The target is a bacterial glyoxalase/bleomycin resistance protein/dioxygenase superfamily protein.

Target sequence: MADQFKEQGAFSWLELSTPDLAGSRAFYSRLFGWKTEPWSGAEDYALIKVGSREVGGMTPLRPGQRKPAGWGAYVTVTDVDATAAKAEELGGKVLVPPTEITRVGRFCVIQDPQGAVITAITYRRP

Starting minibinder: MSAAQEFLREVVRNILRVLKSLDEGGPPIVAIRAIFNEYMRLPETPHTDEDFEQLKAAAREILAESTDQDERDVAQSALDLVEFLERNR

Modelled complex:
Amino acid sequence: MADQFKEQGAFSWLELSTPDLAGSRAFYSRLFGWKTEPWSGAEDYALIKVGSREVGGMTPLRPGQRKPAGWGAYVTVTDVDATAAKAEELGGKVLVPPTEITRVGRFCVIQDPQGAVITAITYRRP
Amino acid sequence: MSAAQEFLREVVRNILRVLKSLDEGGPPIVAIRAIFNEYMRLPETPHTDEDFEQLKAAAREILAESTDQDERDVAQSALDLVEFLERNR
């Protein structure tokens, strides 16, 4: 059962932000054998598949975006607001506050005390 | 319209397009990722003080004029995020 979208603490997704989407798709297809499929509802989003499973995505960095190229990790939580509050109590920082992903979830972006960044997310439409 | 106002309206428009695709049977995980990535354009783009004012103005205009609940929810979320970023810049 694919409970990664409901289980507290599970890694639910990995996503590449890349300056060259076509180049990244080609590189990882050859390196890992990933199949990637464009999604028509969101321009330039490439869905990563292993067999029939959707395991992650790739999206281009946009001009003017100050995000570095790299992989982001997403962790399922049952309560994003409680998670953000606890992150601050533990010495972390909330970089993006609890925010609705309109109709389908809620997220926040956290930096741990060592500077590493991760996203906590609740999925409401499994 | 300023570049910042156009940017905020583009974010809202793109999210609404994804929500429509989801309603037409699009895969939920891709919709969630696409909407998330549109919202993240706000913190991931540099903004001047004037940009923050114009982003807020665009979101408030949408809230004042729109009768579409999805558009209102998206504009409200964008406004809240912009206000957070402004306070913490």
């Amino acid at each position: 059962m694919a409970d990664q979208f409901k289980e507290q603490g599970a890694f639910s997704w990995l996503e590449l932000s890349t300056p060259d989407l076509a180049g990244s798709r080609a590189f990882y297809s050859r390196l890992f054998g990933w199949k990637t499929e464009p999604w028509s509802g969101a321009e330039d989003y490439a869905l990563i598949k292993v067999g029939s499973r959707e395991v992650g995505g790739m999206t281009p960095l946009r001009p003017g975006q100050r995000k570095p190229a790299g992989w982001g990790a997403y962790v399922t939580v049952t309560d994003v607001d409680a998670t953000a509050a606890k992150a601050e109590e533990l010495g972390g920082k909330v970089l993006v506050p609890p925010t609705e992903i309109t109709r389908v979830g809620r997220f926040c972006v956290i930096q741990d005390p060592q500077g590493a960044v991760i996203t906590a997310i609740t999925y409401r439409r499994p | 319209m300023s570049a910042a106002q156009e940017f905020l309206r583009e974010v809202v428009r793109n999210i609404l397009r994804v929500l429509k695709s989801l309603d037409e049977g699009g895969p939920p995980i891709v919709a969630i990722r696409a909407i998330f990535n549109e919202y993240m354009r706000l913190p991931e783009t540099p903004h001047t003080d004037e940009d923050f004012e114009q982003l807020k103005a665009a979101a408030r205009e949408i809230l004042a004029e729109s009768t579409d609940q999805d558009e209102r929810d998206v504009a409200q979320s964008a406004l809240d995020l912009v206000e957070f970023l402004e306070r913490n810049r």

Every structure and every shift in binding described here is a computed prediction, unconfirmed by measurement.

The first round makes P46A in a binder loop, where the proline rests against the target's Arg66. The substitution is predicted to leave the binder holding on far less tightly, so the starting design remains the current lead. Alanine finds no lasting contact, and nearby binder residues slip too: Pro43 leaves target Val96, and Glu44 loses its backbone hydrogen bond to target Arg66. Position 46 may help anchor the whole loop.

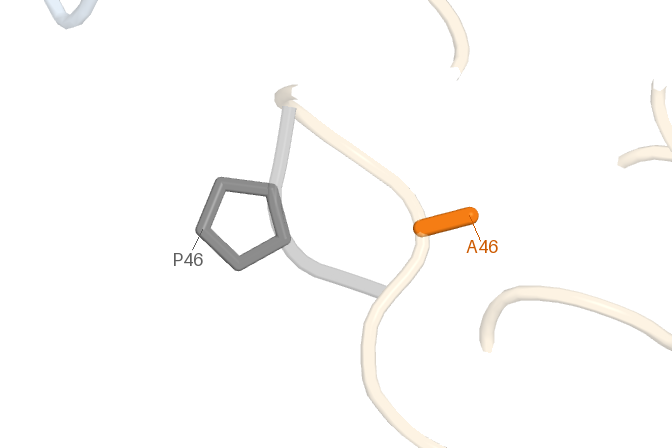
P46A, with the old binder overlaid on the new pose; close-ups show old side chains in gray, new ones in orange and target residues in blue, though none is near enough here. The close-ups each come from a single predicted structure, whose polar contacts are dashed; the text goes by what most predictions agree on, which may be fewer bonds.

Next, P27W replaces a loop proline that lies against the target's Trp39. According to the prediction, the binder is no better or worse at holding the target. The tryptophan meets target Arg103, Val104 and Arg125 instead, perhaps an even trade. Ties are not carried forward.

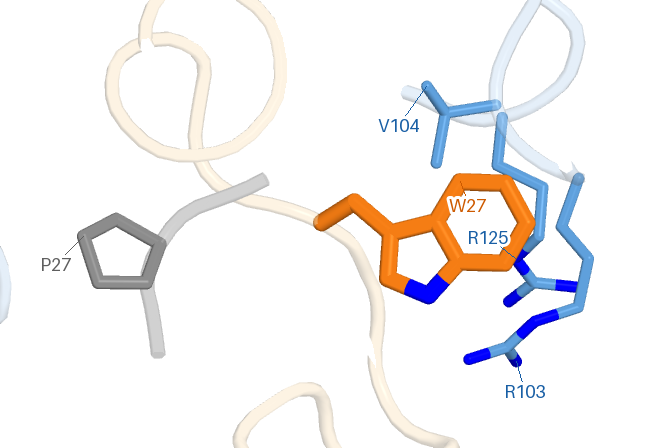
P27W, old binder overlaid on the new pose, with target Arg103, Val104 and Arg125.

In the binder's second helix, I35W enlarges a residue that touches target Ile101. This likely disfavors formation of the modelled complex. Tryptophan keeps that contact and reaches target Phe107, but the binder's Val18 and Leu81 lose their partners, suggesting that the bulk unsettles packing elsewhere.

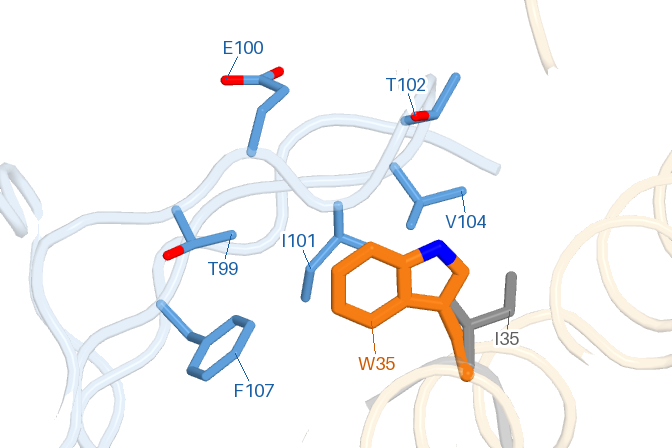
I35W beside target Ile101 and Phe107.

E44K reverses the charge of a loop glutamate that hydrogen-bonds to the target's Gln65 and Arg66 backbone and forms a salt bridge with its Lys67. With lysine in place, predicted engagement is worse than for the current lead. Only packing against Gln65 survives, and the new positive charge probably repels Lys67.

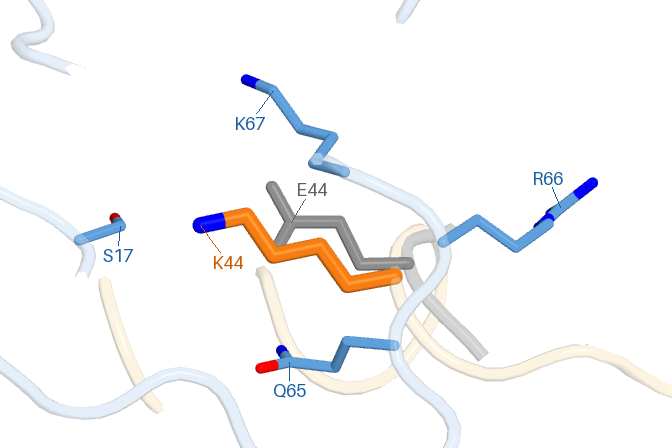
E44K with target Gln65, Arg66 and Lys67.

P46Q returns to the proline that leans on target Arg66. With this substitution, the binder is expected to track the current lead closely. Glutamine preserves the packing and adds a hydrogen bond to Arg66. Set beside the alanine result, this suggests that reaching the arginine matters more than having proline's rigid ring.

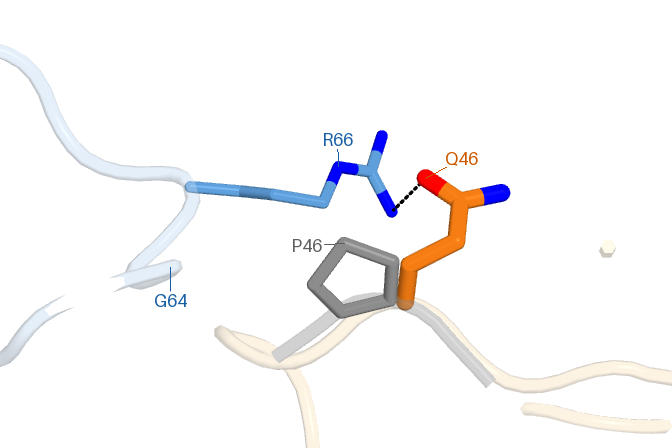
P46Q near target Gly64 and Arg66.

In the first helix, L19W swaps out a leucine that sits against target Thr102. The modelled binder probably grips far less tightly. Yet tryptophan touches both Thr102 and Arg103 of the target and hydrogen-bonds to the Thr102 backbone. The contacts don't explain the drop, though the large ring may be hard to accommodate.

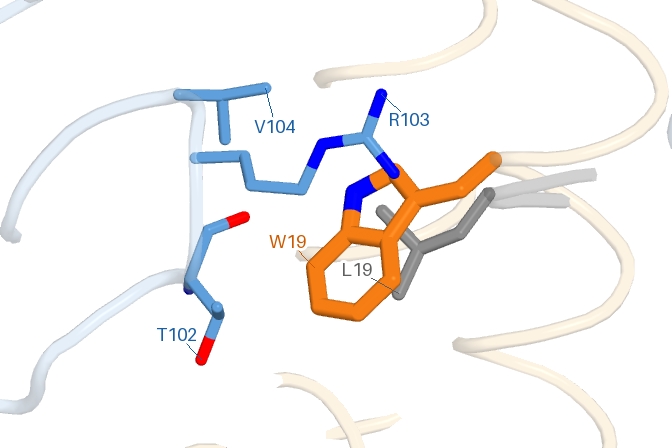
L19W with target Thr102, Arg103 and Val104.

F84L, in the fourth helix, removes an aromatic ring that lies against target Pro97. The prediction makes this binder worse at holding the target. Leucine still reaches Pro97, but aromatic faces pair well with proline rings, and a smaller, branched side chain may cover it less effectively.

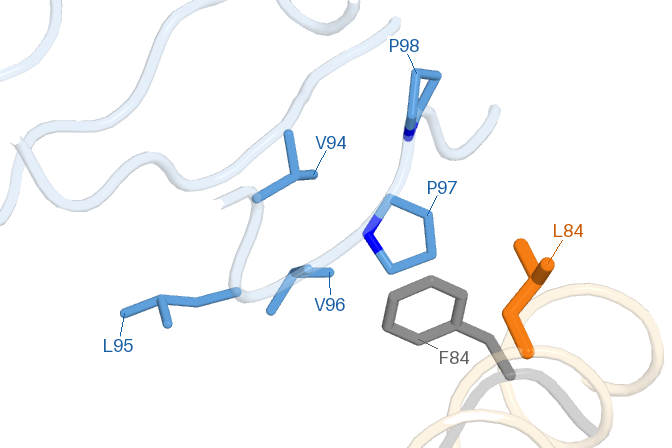
F84L beside target Val96, Pro97 and Pro98.

R33H changes a second-helix arginine that nestles among the target's Trp13, Tyr45 and Tyr74, hydrogen-bonding to Tyr74 and pairing with the charge of target Glu15. The substitution is predicted to favor complex formation, and this variant becomes the current lead. Histidine gives up the salt bridge but fits against target Trp13, Tyr74 and Tyr123, with a hydrogen bond to Tyr123. A compact polar ring seems to suit these aromatic surroundings better than a long charged chain.

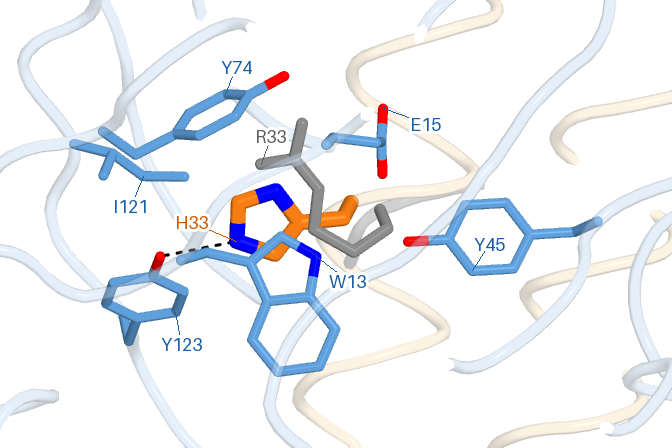
R33H among target Trp13, Glu15, Tyr45, Tyr74 and Tyr123.

With His33 carried forward, N14Y alters a first-helix asparagine that only grazes target Arg62. In the model, the target is engaged about as well as by the current lead. Tyrosine settles against target Ala42, a small loop residue that presumably offers little surface to bury.

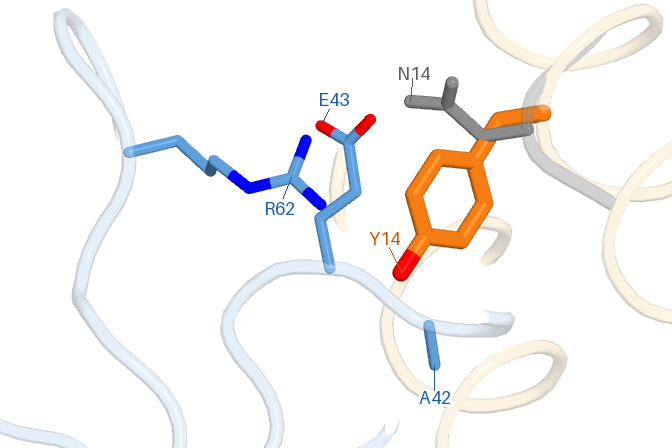
N14Y near target Ala42, Glu43 and Arg62.

L81A shortens a fourth-helix leucine in contact with target Pro97. As long as it is included, the binder is expected to fall far short of the current lead. Alanine makes no stable contact with the target, so the leucine's hydrophobic reach appears to be important.

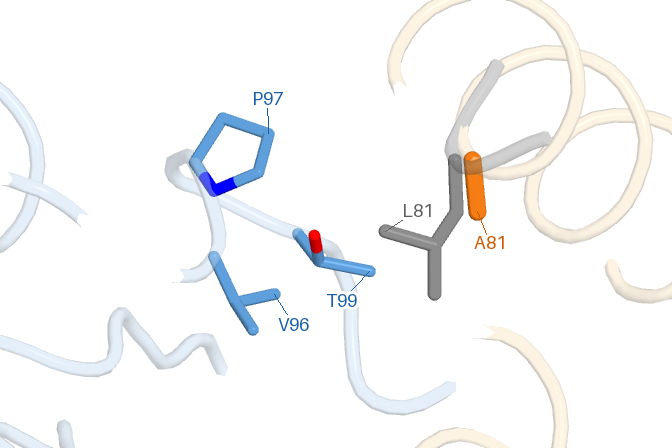
L81A with target Val96, Pro97 and Thr99.

P27D puts an acid in place of the loop proline next to target Trp39. This leaves the binder with a tighter predicted hold, and Asp27 joins His33 in the current lead. The local contacts don't explain why: aspartate loses the Trp39 packing and sits near the like-charged target Glu54. The benefit may come from shifts elsewhere. Binder Leu19 gains a backbone hydrogen bond to target Arg103, and binder Ile32 and Tyr39 pick up target Ile121 and Ile101, respectively, although binder Met40 and Val74 lose some packing.

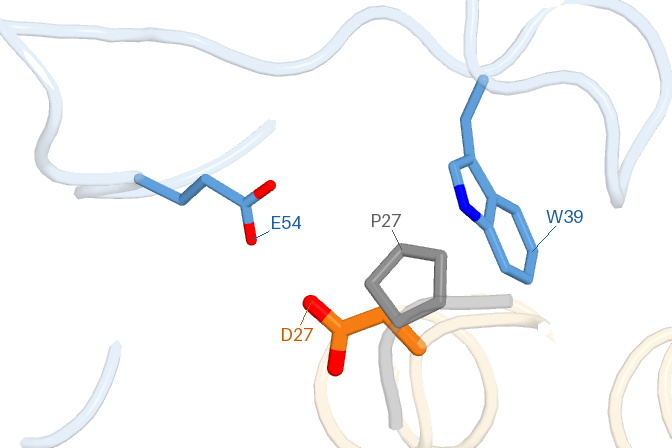
P27D with target Trp39 and Glu54.

The next round, I32W, enlarges a second-helix isoleucine surrounded by the target's Ile101, Val104, Gly105, Ile121 and Tyr123. By the computation, it likely disfavors complex formation. Tryptophan retains most of those neighbors, adds target Phe107 and hydrogen-bonds to the backbone of target Thr122. Isoleucine may already fill this hydrophobic site, so the added contacts could come at the price of crowding.

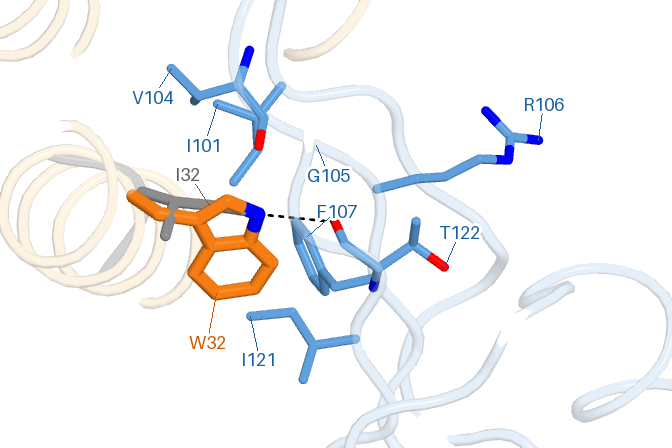
I32W among target Ile101, Val104, Phe107, Ile121 and Thr122.

S21A removes the hydroxyl from a first-helix serine that just brushes target Trp39 and Gly41. According to the prediction, the binder's hold is about the same. Alanine skims the same residues, suggesting that the hydroxyl contributes little.

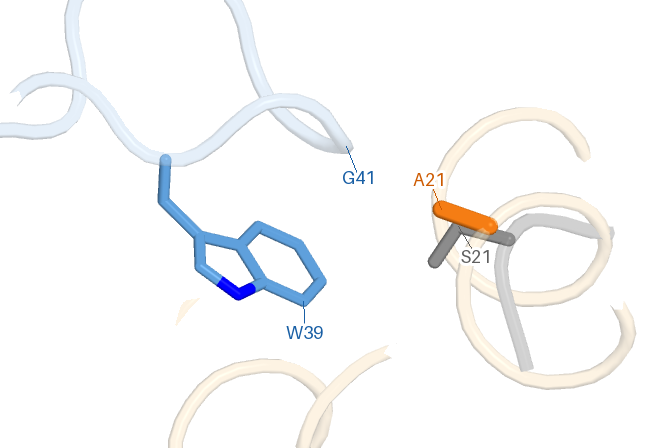
S21A near target Trp39 and Gly41.

Along the same helix, D23Q neutralizes an aspartate that forms a salt bridge with target Arg103. With glutamine in place, computed engagement is worse than for the current lead. The new side chain hardly reaches Arg103, and binder Leu19 loses its hold on target Thr102 and Arg103. The charge pair plausibly keeps this helix seated against the target's loop.

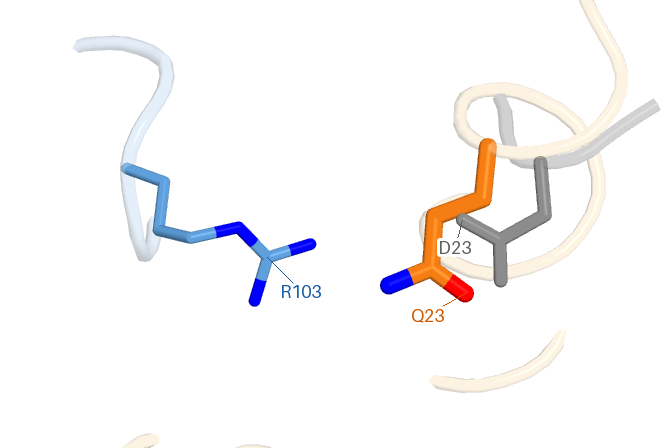
D23Q beside target Arg103.

L81Y puts an aromatic ring where the leucine meets target Pro97. A binder carrying it is expected to underperform the current lead by a wide margin. Tyrosine contacts target Val96 as well as Pro97, while binder Met40 parts from target Val109. Since alanine also fares badly, this position seems to need a hydrophobic side chain of about leucine's size.

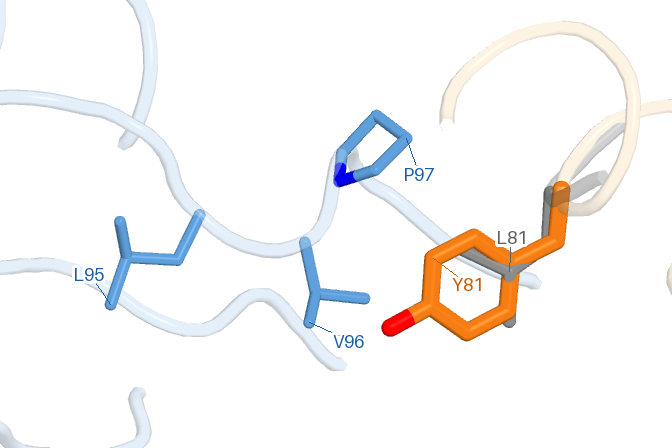
L81Y with target Leu95, Val96 and Pro97.

In the second helix, E38W replaces a glutamate that makes a salt bridge to target Arg62. The modelled binder probably holds on just as tightly. Tryptophan makes only glancing contact with Arg62, so this bridge looks dispensable, perhaps because water competes for both charges.

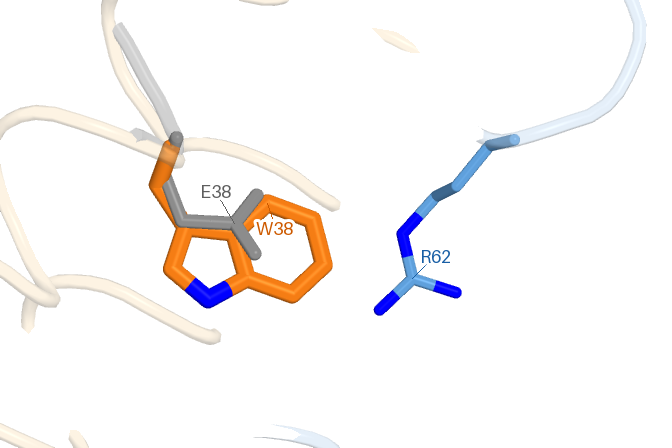
E38W beside target Arg62.

V30M lengthens a second-helix valine tucked against the target's Trp39, Tyr45 and Leu47. The prediction rates this binder no better or worse at holding the target. Methionine keeps Trp39 and Leu47 and exchanges Tyr45 for target Trp13, apparently trading one hydrophobic fit for a comparable one.

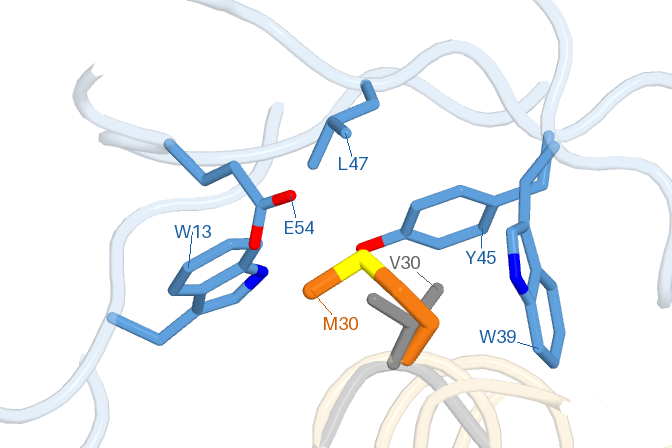
V30M among target Trp13, Trp39, Tyr45 and Leu47.

R41T replaces a second-helix arginine that lies against target Arg62 despite their shared positive charge. Predicted complex formation is essentially unaffected. Threonine scarcely reaches target Arg62 and Gln65, so relief from repulsion may offset the lost packing.

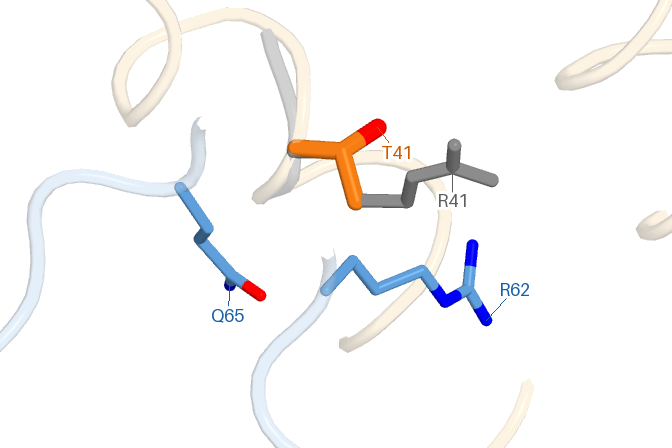
R41T near target Arg62 and Gln65.

The best design overall carries R33H and P27D. It ranks far above the starting binder in predicted binding, and its interface is modelled with confidence.

Final sequence: MSAAQEFLREVVRNILRVLKSLDEGGDPIVAIHAIFNEYMRLPETPHTDEDFEQLKAAAREILAESTDQDERDVAQSALDLVEFLERNR

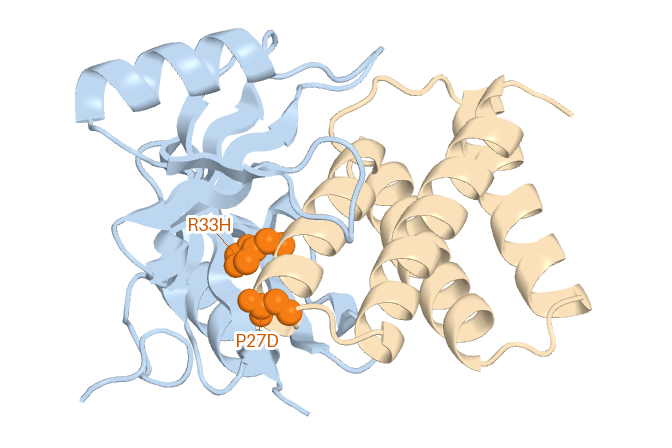
The whole final complex, with the target in pale blue, the binder in pale orange and the substituted His33 and Asp27 side chains as orange spheres.

Against this target, the predictions favor a helix that lays hydrophobic side chains across the target's strands, using binder Ile29, Ile32, Ile35, Phe36, Tyr39 and Met40, though only positions 32 and 35 of these are tested. Within that helix, they prefer histidine to arginine at 33, among the target's aromatic rings. Against target Pro97, they favor a medium-sized hydrophobic residue at binder position 81 and an aromatic one at 84.

Along the target's loops, they favor acids at binder positions 23 and 44, facing target Arg103 and Lys67, and a residue at 46 that reaches target Arg66, whether proline or glutamine. Aspartate is preferred at binder position 27 for reasons that remain unclear, while positions 14, 21, 30, 38 and 41 tolerate the substitutions tried. The changes to avoid in the binder are tryptophan at 19, 32 or 35, alanine at 46, losing the acid at 23 or 44, and anything much smaller or larger than leucine at 81.